# Minibinder changes against a putative kanamycin biosynthetic protein

Target, a putative kanamycin biosynthetic protein or one domain of it: MSRLTHISAPEGVAPATAYTHVVMGTGRFVAISGQLALDEDGKLVGEGDAAAQAHQVFENLRRCLTAAGATFDDVVKLTYFVTDMAHMRAIRGARDAFLDPERLPASSAVQVGALVAPEYLMEIEAFAVVAE

Starting minibinder, 93 residues: GSIELLRNGSFFIYSPKKINAFKGSPKGTPIRILIKVTENGVNPNALENFSEEALEEIIKRLEEAARELKDPEQREYARKAARIAREVLERRR

A model of the two together, with the target as the first chain:
Amino acid sequence: MSRLTHISAPEGVAPATAYTHVVMGTGRFVAISGQLALDEDGKLVGEGDAAAQAHQVFENLRRCLTAAGATFDDVVKLTYFVTDMAHMRAIRGARDAFLDPERLPASSAVQVGALVAPEYLMEIEAFAVVAE
Amino acid sequence: GSIELLRNGSFFIYSPKKINAFKGSPKGTPIRILIKVTENGVNPNALENFSEEALEEIIKRLEEAARELKDPEQREYARKAARIAREVLERRR
């Protein structure tokens, strides 16, 4: 069902590792607000635990995608906001449990000075395109 | 449900309960884990982050799926995933 095109090695661009340089498609645009490691009751999952937080964040993204009639196969871009770049190891591990490694979305990963509260180690947003 | 089917034949498998899912996680950080299963099984890189307890739970669920899913291709995906997960677990032991 996903109609996204992945261009992993555009001419003249250094090869990407662990993401896709260009992802494109036509259809219904879906924006998903940045997700924090909160359960359905608004409680933090995995205090001081980047792997548990990352897993919960990806589960929250999954639920948001489902509400939009989408799956991770429809995601064109993920942006990772982290409080420490070391958390990207845990984030990539969680990502690999949720995504198809042959169809990775475009990505940005940036360290920020702060998230809304210090106990959140990451925030991840997504954009998707669902073919109609 | 512990299995969520996707439109392209892939699916997520969930652990049946919250467990201490990840290597290096503090004790008492239980989470209900899930992992995507595709025609290639599971991504072994994701499994490397799972605790032995989580791997045992995922293998159990994958073997159940391999017997119980209606679609024979999805049963084969689950069998391949279970084989991969067993190999990861055995290398730790």
């Amino acid at each position: 069902m996903s109609r996204l095109t992945h261009i992993s090695a555009p001419e003249g661009v250094a090869p990407a590792t662990a993401y896709t340089h260009v992802v494109m498609g036509t259809g219904r645009f879906v924006a998903i607000s940045g997700q924090l490691a909160l359960d359905e009751d608004g409680k933090l999952v995995g205090e001081g635990d980047a792997a548990a937080q990352a897993h919960q964040v990806f589960e929250n993204l999954r639920r948001c995608l489902t509400a939009a009639g989408a799956t991770f196969d429809d995601v064109v871009k993920l942006t990772y906001f982290v409080t420490d770049m070391a958390h990207m190891r845990a984030i990539r591990g969680a990502r690999d449990a949720f995504l198809d490694p042959e169809r990775l979305p475009a990505s940005s990963a940036v360290q920020v000075g702060a998230l809304v509260a210090p106990e959140y180690l990451m925030e991840i947003e997504a954009f998707a395109v669902v073919a109609e | 449900g512990s299995i969520e089917l996707l439109r392209n034949g892939s699916f997520f498998i969930y652990s049946p309960k919250k467990i201490n899912a990840f290597k290096g996680s503090p004790k008492g950080t239980p989470i209900r884990i899930l992992i995507k299963v595709t025609e290639n099984g599971v991504n072994p890189n994701a499994l490397e982050n799972f605790s032995e307890e989580a791997l045992e739970e995922i293998i159990k669920r994958l073997e159940e799926a391999a017997r119980e899913l209606k679609d024979p291709e999805q049963r084969e995906y689950a069998r391949k995933a279970a084989r991969i997960a067993r190999e990861v677990l055995e290398r730790r032991r």

The site lay across helices and loops of the target. At one end, binder F22 rested against target A51, A52 and H55, and binder S25 hydrogen-bonded to target D49. In the middle, binder F12 and L34 covered target R62 and F98. At the other end, binder K36 formed a salt bridge with target D73 and a backbone hydrogen bond with target A97, while binder I35, N43 and A46 gathered around target D96 and A97.

The structures and binding effects described here are computed predictions, plausible perhaps, but never measured. Each mutant was made from the baseline, meaning the best design up to that point, and compared with it. All changes were in the binder.

1. With R7→M + F22→Q, the predicted affinity for the target fell, and the starting design remained the baseline. R7 had formed a salt bridge with target D74 and a hydrogen bond to the backbone of target G69, neither of which a methionine side chain can supply. Glutamine replaced the ring lying on target A51, A52 and H55 with a polar amide. The mutant could not be placed reliably on the target, and either loss may have been responsible.

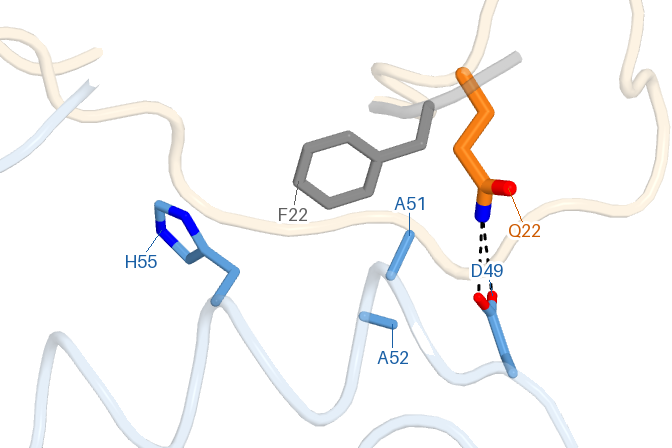
F22→Q beside target D49, A51, A52 and H55, with the old side chain in gray, the new one in orange and target residues in blue. Throughout, dashed lines are the polar contacts of just the one model drawn; a bond that most other predictions lack is treated as absent in the text.

2. As long as F22→Q + K36→H was included, the binder was expected to underperform the baseline, so the pair was dropped. Besides losing the F22 ring, it gave up a lysine that had paired with target D73 and lain along target F98 and L99. Histidine is shorter and mostly uncharged, so it probably could not do both jobs. The new contacts were unknown, because no dependable binding arrangement emerged.

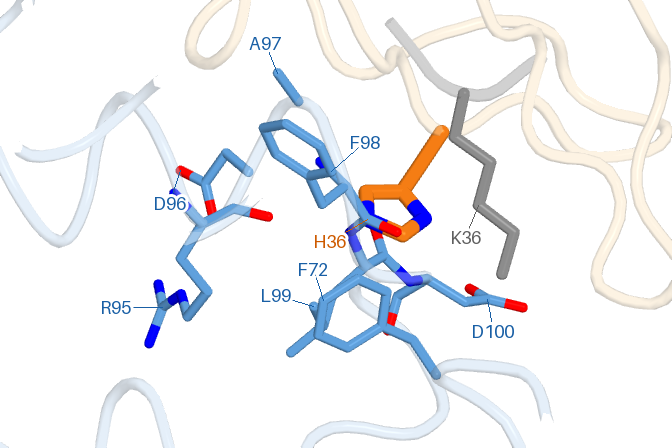
K36→H, overlaid on the baseline's pose, near target F72 and the stretch from R95 to D100.

3. The modelled interaction made by the F12→Y + E39→K + E48→K mutant gained strength over the baseline, and all three changes were carried forward. On the second strand, Y12 kept the ring contact with target R62 and F98 and added a hydrogen bond to the F98 backbone. K39, in a loop, formed a salt bridge with target E102, where glutamate had found no lasting partner. Position 48 had no steady contact before or after. Elsewhere, binder T38 settled against target D100, and binder R7 lost its bond to target G69. Either new polar interaction could have helped.

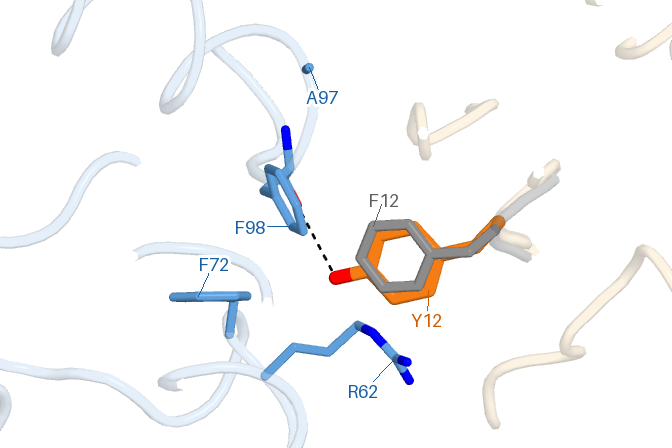
F12→Y among target R62, F72, A97 and F98.

4. Consider Y12→V + I33→A, which greatly worsened predicted binding and was discarded. Valine has neither the reach to cover target R62 and F98 as tyrosine had, nor a hydroxyl to bond with the backbone. I33 had only grazed target H55, which made position 12 the likelier cause. That remained an inference, since the changes came together and the mutant's placement was uncertain.

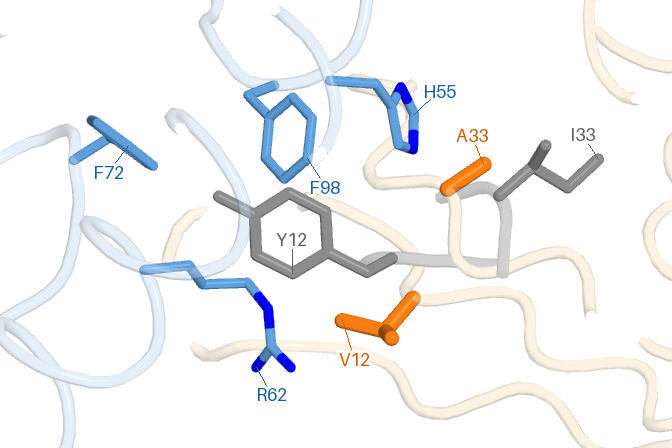
Y12→V + I33→A, overlaid on the baseline's pose, with target H55, R62, F72 and F98.

5. Computed for N40→R: essentially unaltered binding to the target. The loop asparagine had hydrogen-bonded to target E102. Arginine leaned against that residue and made a salt bridge with target D100, while binder T38 lost its contact with D100. The new charge pair seemed to replace existing interactions without adding to their strength, and the baseline kept N40.

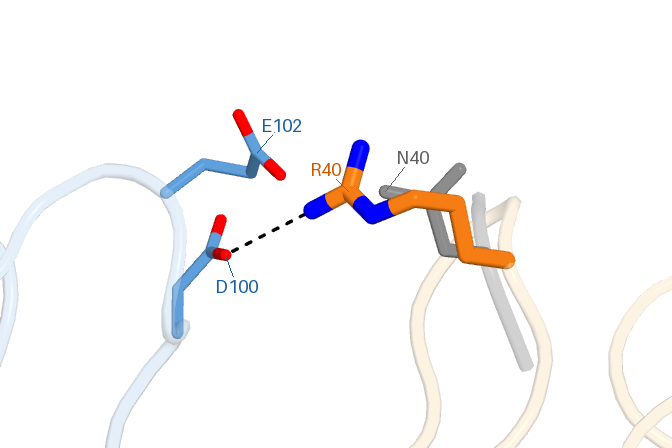
N40→R next to target D100 and E102.

6. With F22→K + T29→F, the predicted affinity fell sharply, and neither change was kept. Lysine put a charge where the ring had met target A51, A52 and H55. T29 had touched target G46 and A52 and hydrogen-bonded to target D49, and phenylalanine is much bulkier and lacks the hydroxyl. Both changes plausibly spoiled the fit at this end of the site, though there was no trustworthy structure to show how.

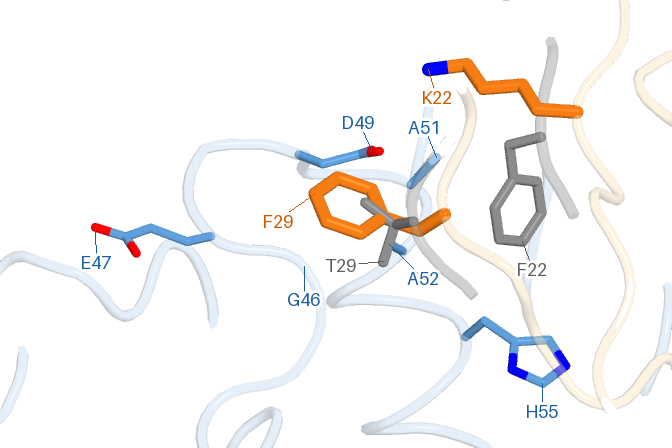
F22→K + T29→F near target G46, E47, D49, A51, A52 and H55.

7. As long as L34→G was included, the binder was predicted to outbind the baseline, and this mutant took its place. Glycine gave up leucine's contacts with target R62 and F98 but preserved the backbone hydrogen bond to target H55. Binder Y14 now lay against target E59 and hydrogen-bonded to it, while binder K36 and T38 lost touch with target L99 and D100, respectively. As the only change, glycine earned the credit. Removing bulk from the third strand may have let the neighbouring strand seat better.

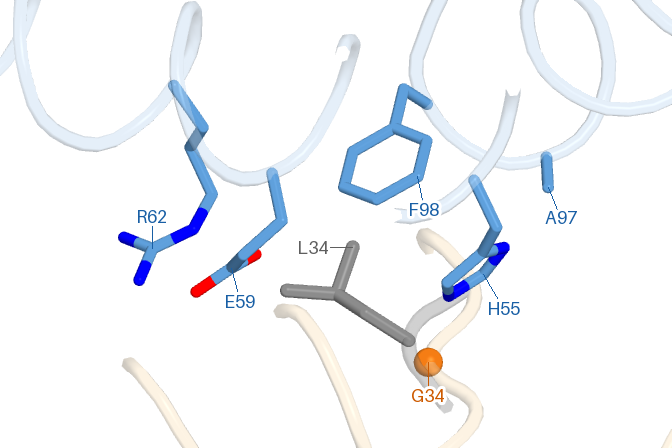
L34→G with target H55, E59, R62, A97 and F98.

8. The modelled interaction made by the Y12→F + I31→L mutant lost strength against the baseline, which stayed as it was. F12 still covered target R62 and F98 but could not bond to the F98 backbone, and binder N8 lost its hydrogen bond to target D73. L31 kept the contact with target H55 and also reached target A52. The result suggested that the tyrosine hydroxyl mattered, although a cost from leucine could not be excluded.

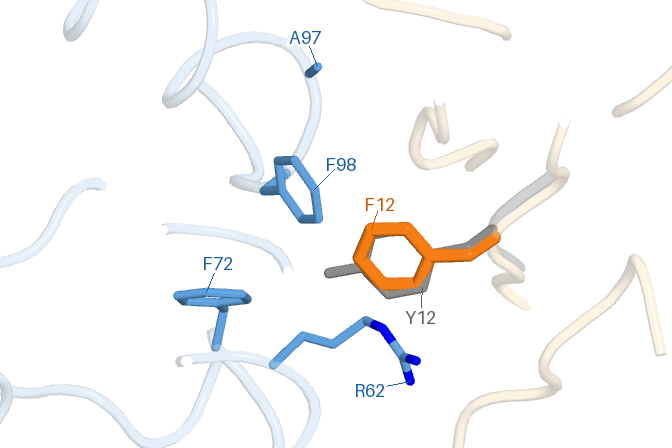
Y12→F among target R62, F72, A97 and F98.

9. Consider F22→P + S25→D + P30→Y, which made predicted binding much worse and was rejected. Proline removed the ring from target A51, A52 and H55 and would also constrain the loop. Aspartate put a negative charge where serine had bonded to target D49, inviting repulsion. P30 had no stable contact, but replacing it could have altered the loop's shape. The mutant's binding arrangement was too uncertain to distinguish among these explanations.

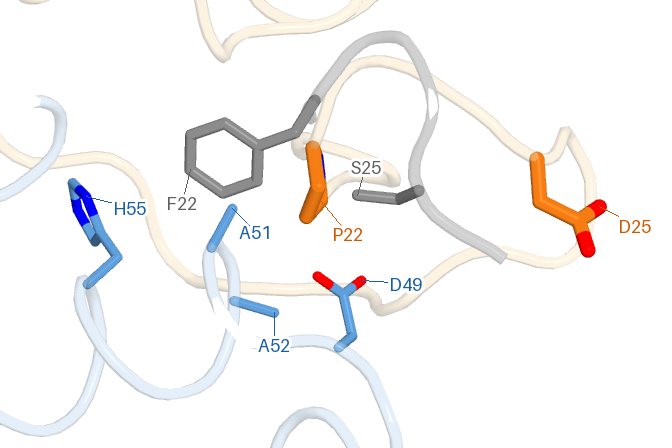
F22→P + S25→D beside target D49, A51, A52 and H55.

10. Computed for N8→D: about the same binding as the baseline, which retained N8. A hydrogen bond to target D73 gave way to a negative charge close to that same acidic residue. Such an exchange would ordinarily be unfavorable, so the contacts did not explain the tolerance. Perhaps this loop was exposed enough for water to screen the charges.

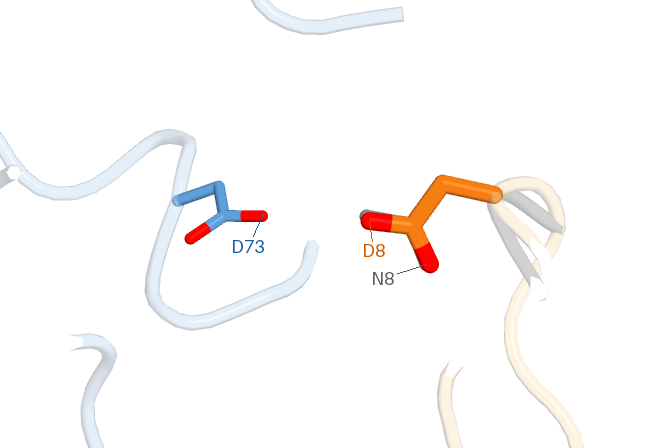
N8→D next to target D73.

11. With N8→Y + F22→L + N49→E, the predicted affinity dropped steeply, and the mutant was set aside without a reliable bound structure. N8 had bonded to target D73, and N49 had no regular partner. Leucine kept position 22 hydrophobic but offered no flat ring to target A51, A52 and H55. Hydrophobicity alone may therefore have been insufficient there, although the bulky tyrosine or the added negative charge could also have hurt.

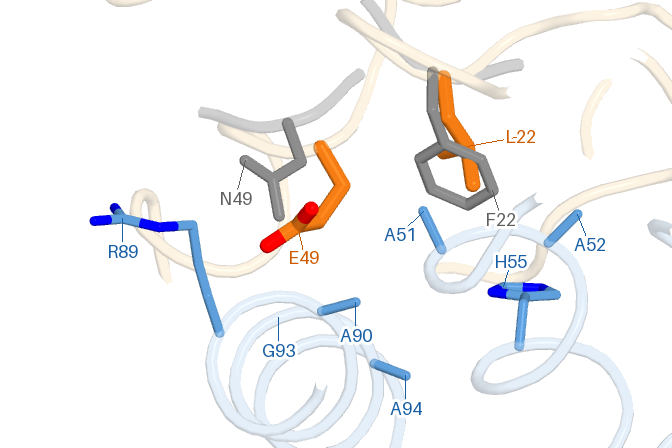
F22→L + N49→E, overlaid on the baseline's pose, with target A51, A52, H55, R89, A90, G93 and A94.

12. As long as P30→K + E73→K was included, the binder was expected to outbind the baseline, and both lysines were adopted. Neither position, one in a loop and one in the third helix, made steady contact with the target before or after. The contact gained was between binder I31 and target V45, which explained little by itself. Removing proline may have freed the adjacent I31, and the extra positive charge may have suited a site rich in acidic residues.

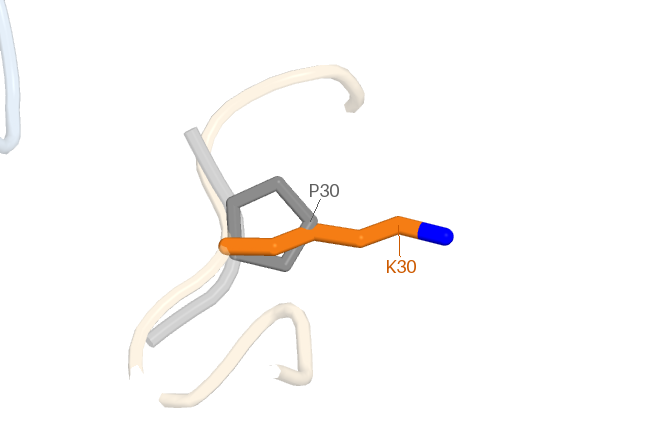
P30→K, with no target residue near enough to be drawn.

13. The modelled interaction made by the E4→D + R7→K + I33→G mutant lost a great deal of strength, and the baseline stood. By this stage E4 only brushed target R62 and T66, and R7 only brushed target G69. Both replacements preserved charge. I33, however, now rested on target H55, so glycine may have removed useful support and loosened the loop. No convincing placement was found, leaving the cause unresolved.

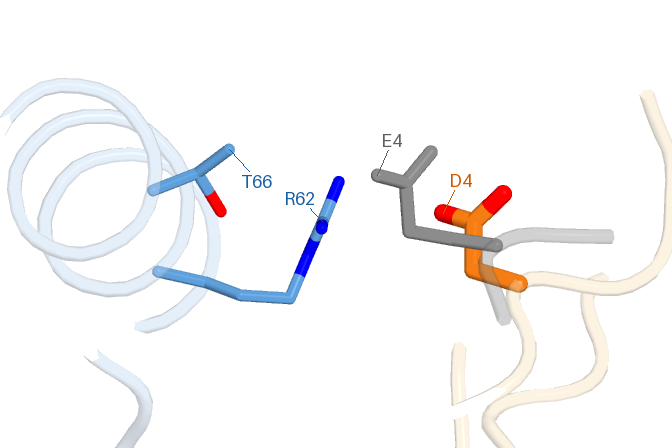
E4→D near target R62 and T66.

14. Consider I35→V + K36→Y + A46→N, which severely weakened predicted binding and was not retained. All three original residues had met target A97, with A46 also touching target D96. Valine shortened a hydrophobic side chain, tyrosine removed the charge that paired with target D73, and asparagine put a larger polar group where a methyl had fitted. Any of these could have disrupted this end of the interface, and the new contacts could not be established.

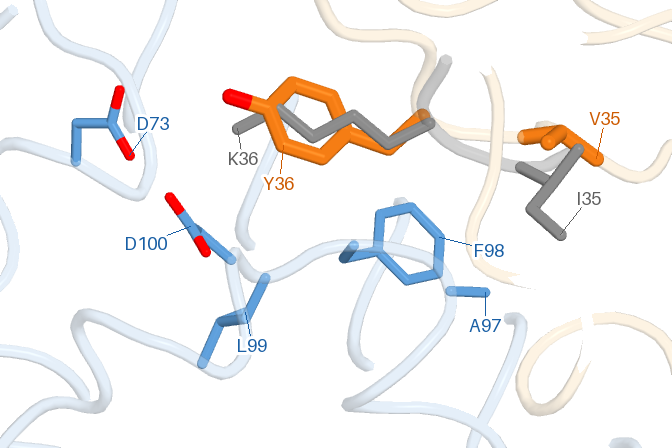
I35→V + K36→Y with target D73, A97, F98, L99 and D100.

15. Computed for F22→H + S25→Y + K36→V: far weaker binding, leaving the baseline unchanged. Histidine offered target A51, A52 and H55 a smaller, more polar ring. Tyrosine was much larger than the serine that had bonded to target D49, and valine could not form the salt bridge with target D73. Both ends of the interface were probably disturbed at once, though the modelled complex was too doubtful to confirm it.

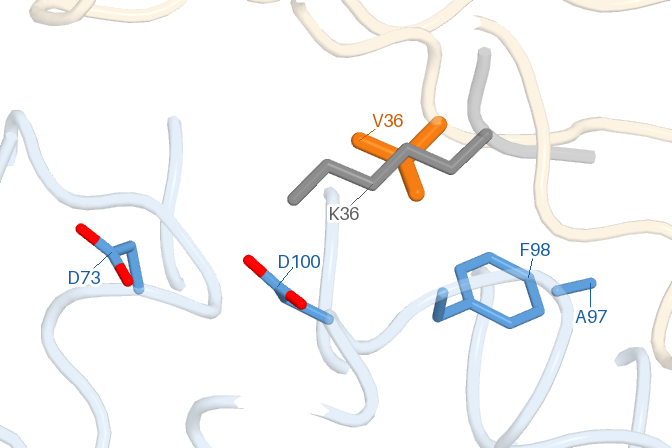
K36→V near target D73, A97, F98 and D100.

16. With F22→Q + S25→Y + N45→I, the predicted affinity fell a long way, and the changes were dropped. Q22 touched target A51 but no longer A52 or H55, and Y25 merely skimmed target D49 in place of the hydrogen bond. Position 45 stayed marginal to target D96. Binder T29 gained contact with target G46 and hydrogen bonds to D49, while binder P26 and I31 came away from target D49 and V45, respectively. The rearranged loop apparently could not make up for what it had lost.

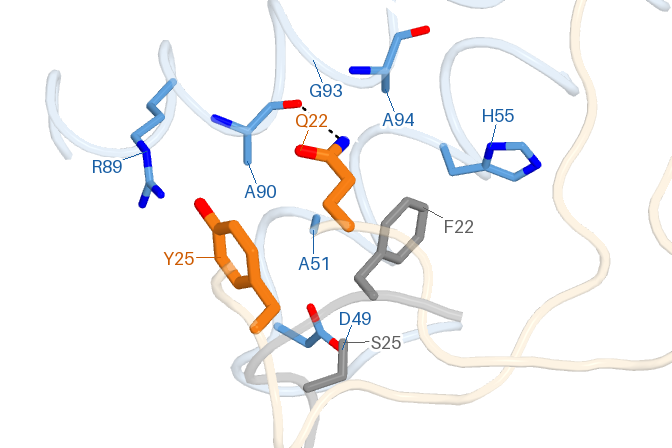
F22→Q + S25→Y with target D49, A51, H55, R89, A90, G93 and A94.

17. As long as Y12→F + S25→M + K36→R was included, the binder was predicted to fall far short of the baseline, so the set was rejected. F12 lost the hydrogen bond to the target F98 backbone, and M25 touched target D49 without bonding to it. R36 kept lysine's interactions, bonded to the target F98 backbone itself and reached target L99 and D100. Binder R7 also regained its salt bridge with target D74. The missing hydroxyls at positions 12 and 25 may have outweighed these gains, but arginine was never tested alone.

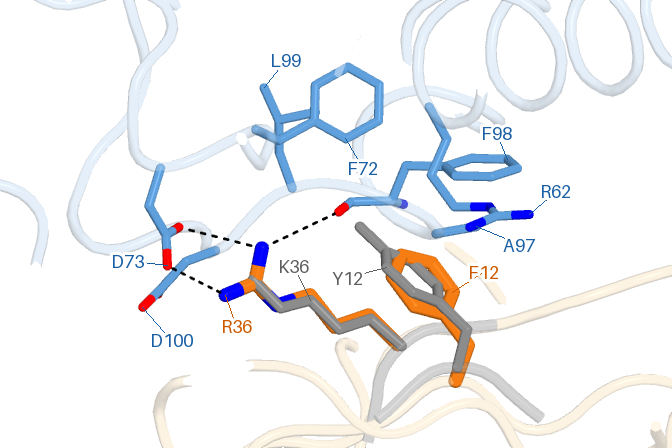
Y12→F + K36→R with target R62, F72, D73 and the stretch from A97 to D100.

The best design was mutant 12, which carried F12→Y + P30→K + L34→G + E39→K + E48→K + E73→K and was predicted to bind far better than the starting design.

Its sequence: GSIELLRNGSFYIYSPKKINAFKGSPKGTKIRIGIKVTKNGVNPNALKNFSEEALEEIIKRLEEAARELKDPKQREYARKAARIAREVLERRR

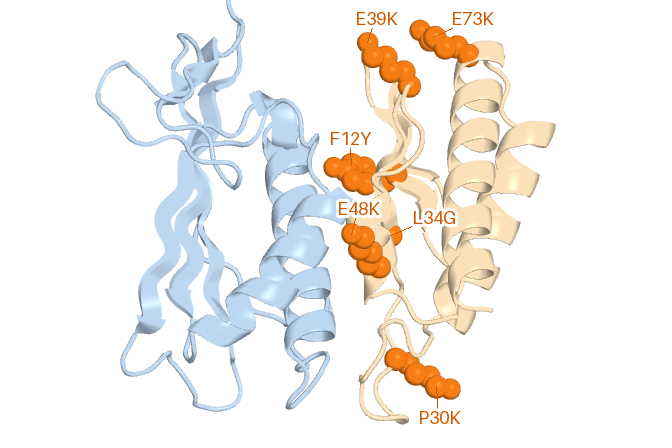
The whole final complex, with the target in pale blue, the binder in pale orange and side chains that differ from the start as orange spheres.

In the middle of the site, the predictions favored tyrosine at binder position 12, with its ring on target R62 and F98 and its hydroxyl bonded to the F98 backbone. They preferred glycine to leucine at position 34, alongside binder Y14 bonding to target E59 and R62. At one end, they favored phenylalanine at position 22 against target A51, A52 and H55, isoleucines at 31 and 33 against that same histidine, and a small hydrogen-bond donor at 25 for target D49. At the other, they favored lysine at 36 for target D73, with the nonpolar binder residues I35 and A46 against target A97.

Every mutant that replaced binder Y12, F22, S25, I33 or K36 was predicted to bind more weakly, so those replacements are best avoided, with the caveat that each came with other changes. Binder positions 8 and 40 tolerated the single changes tried. Lysines outside the core interface accompanied predicted gains, although none held a steady target contact in the final complex, and additional contacts alone did not guarantee tighter predicted binding.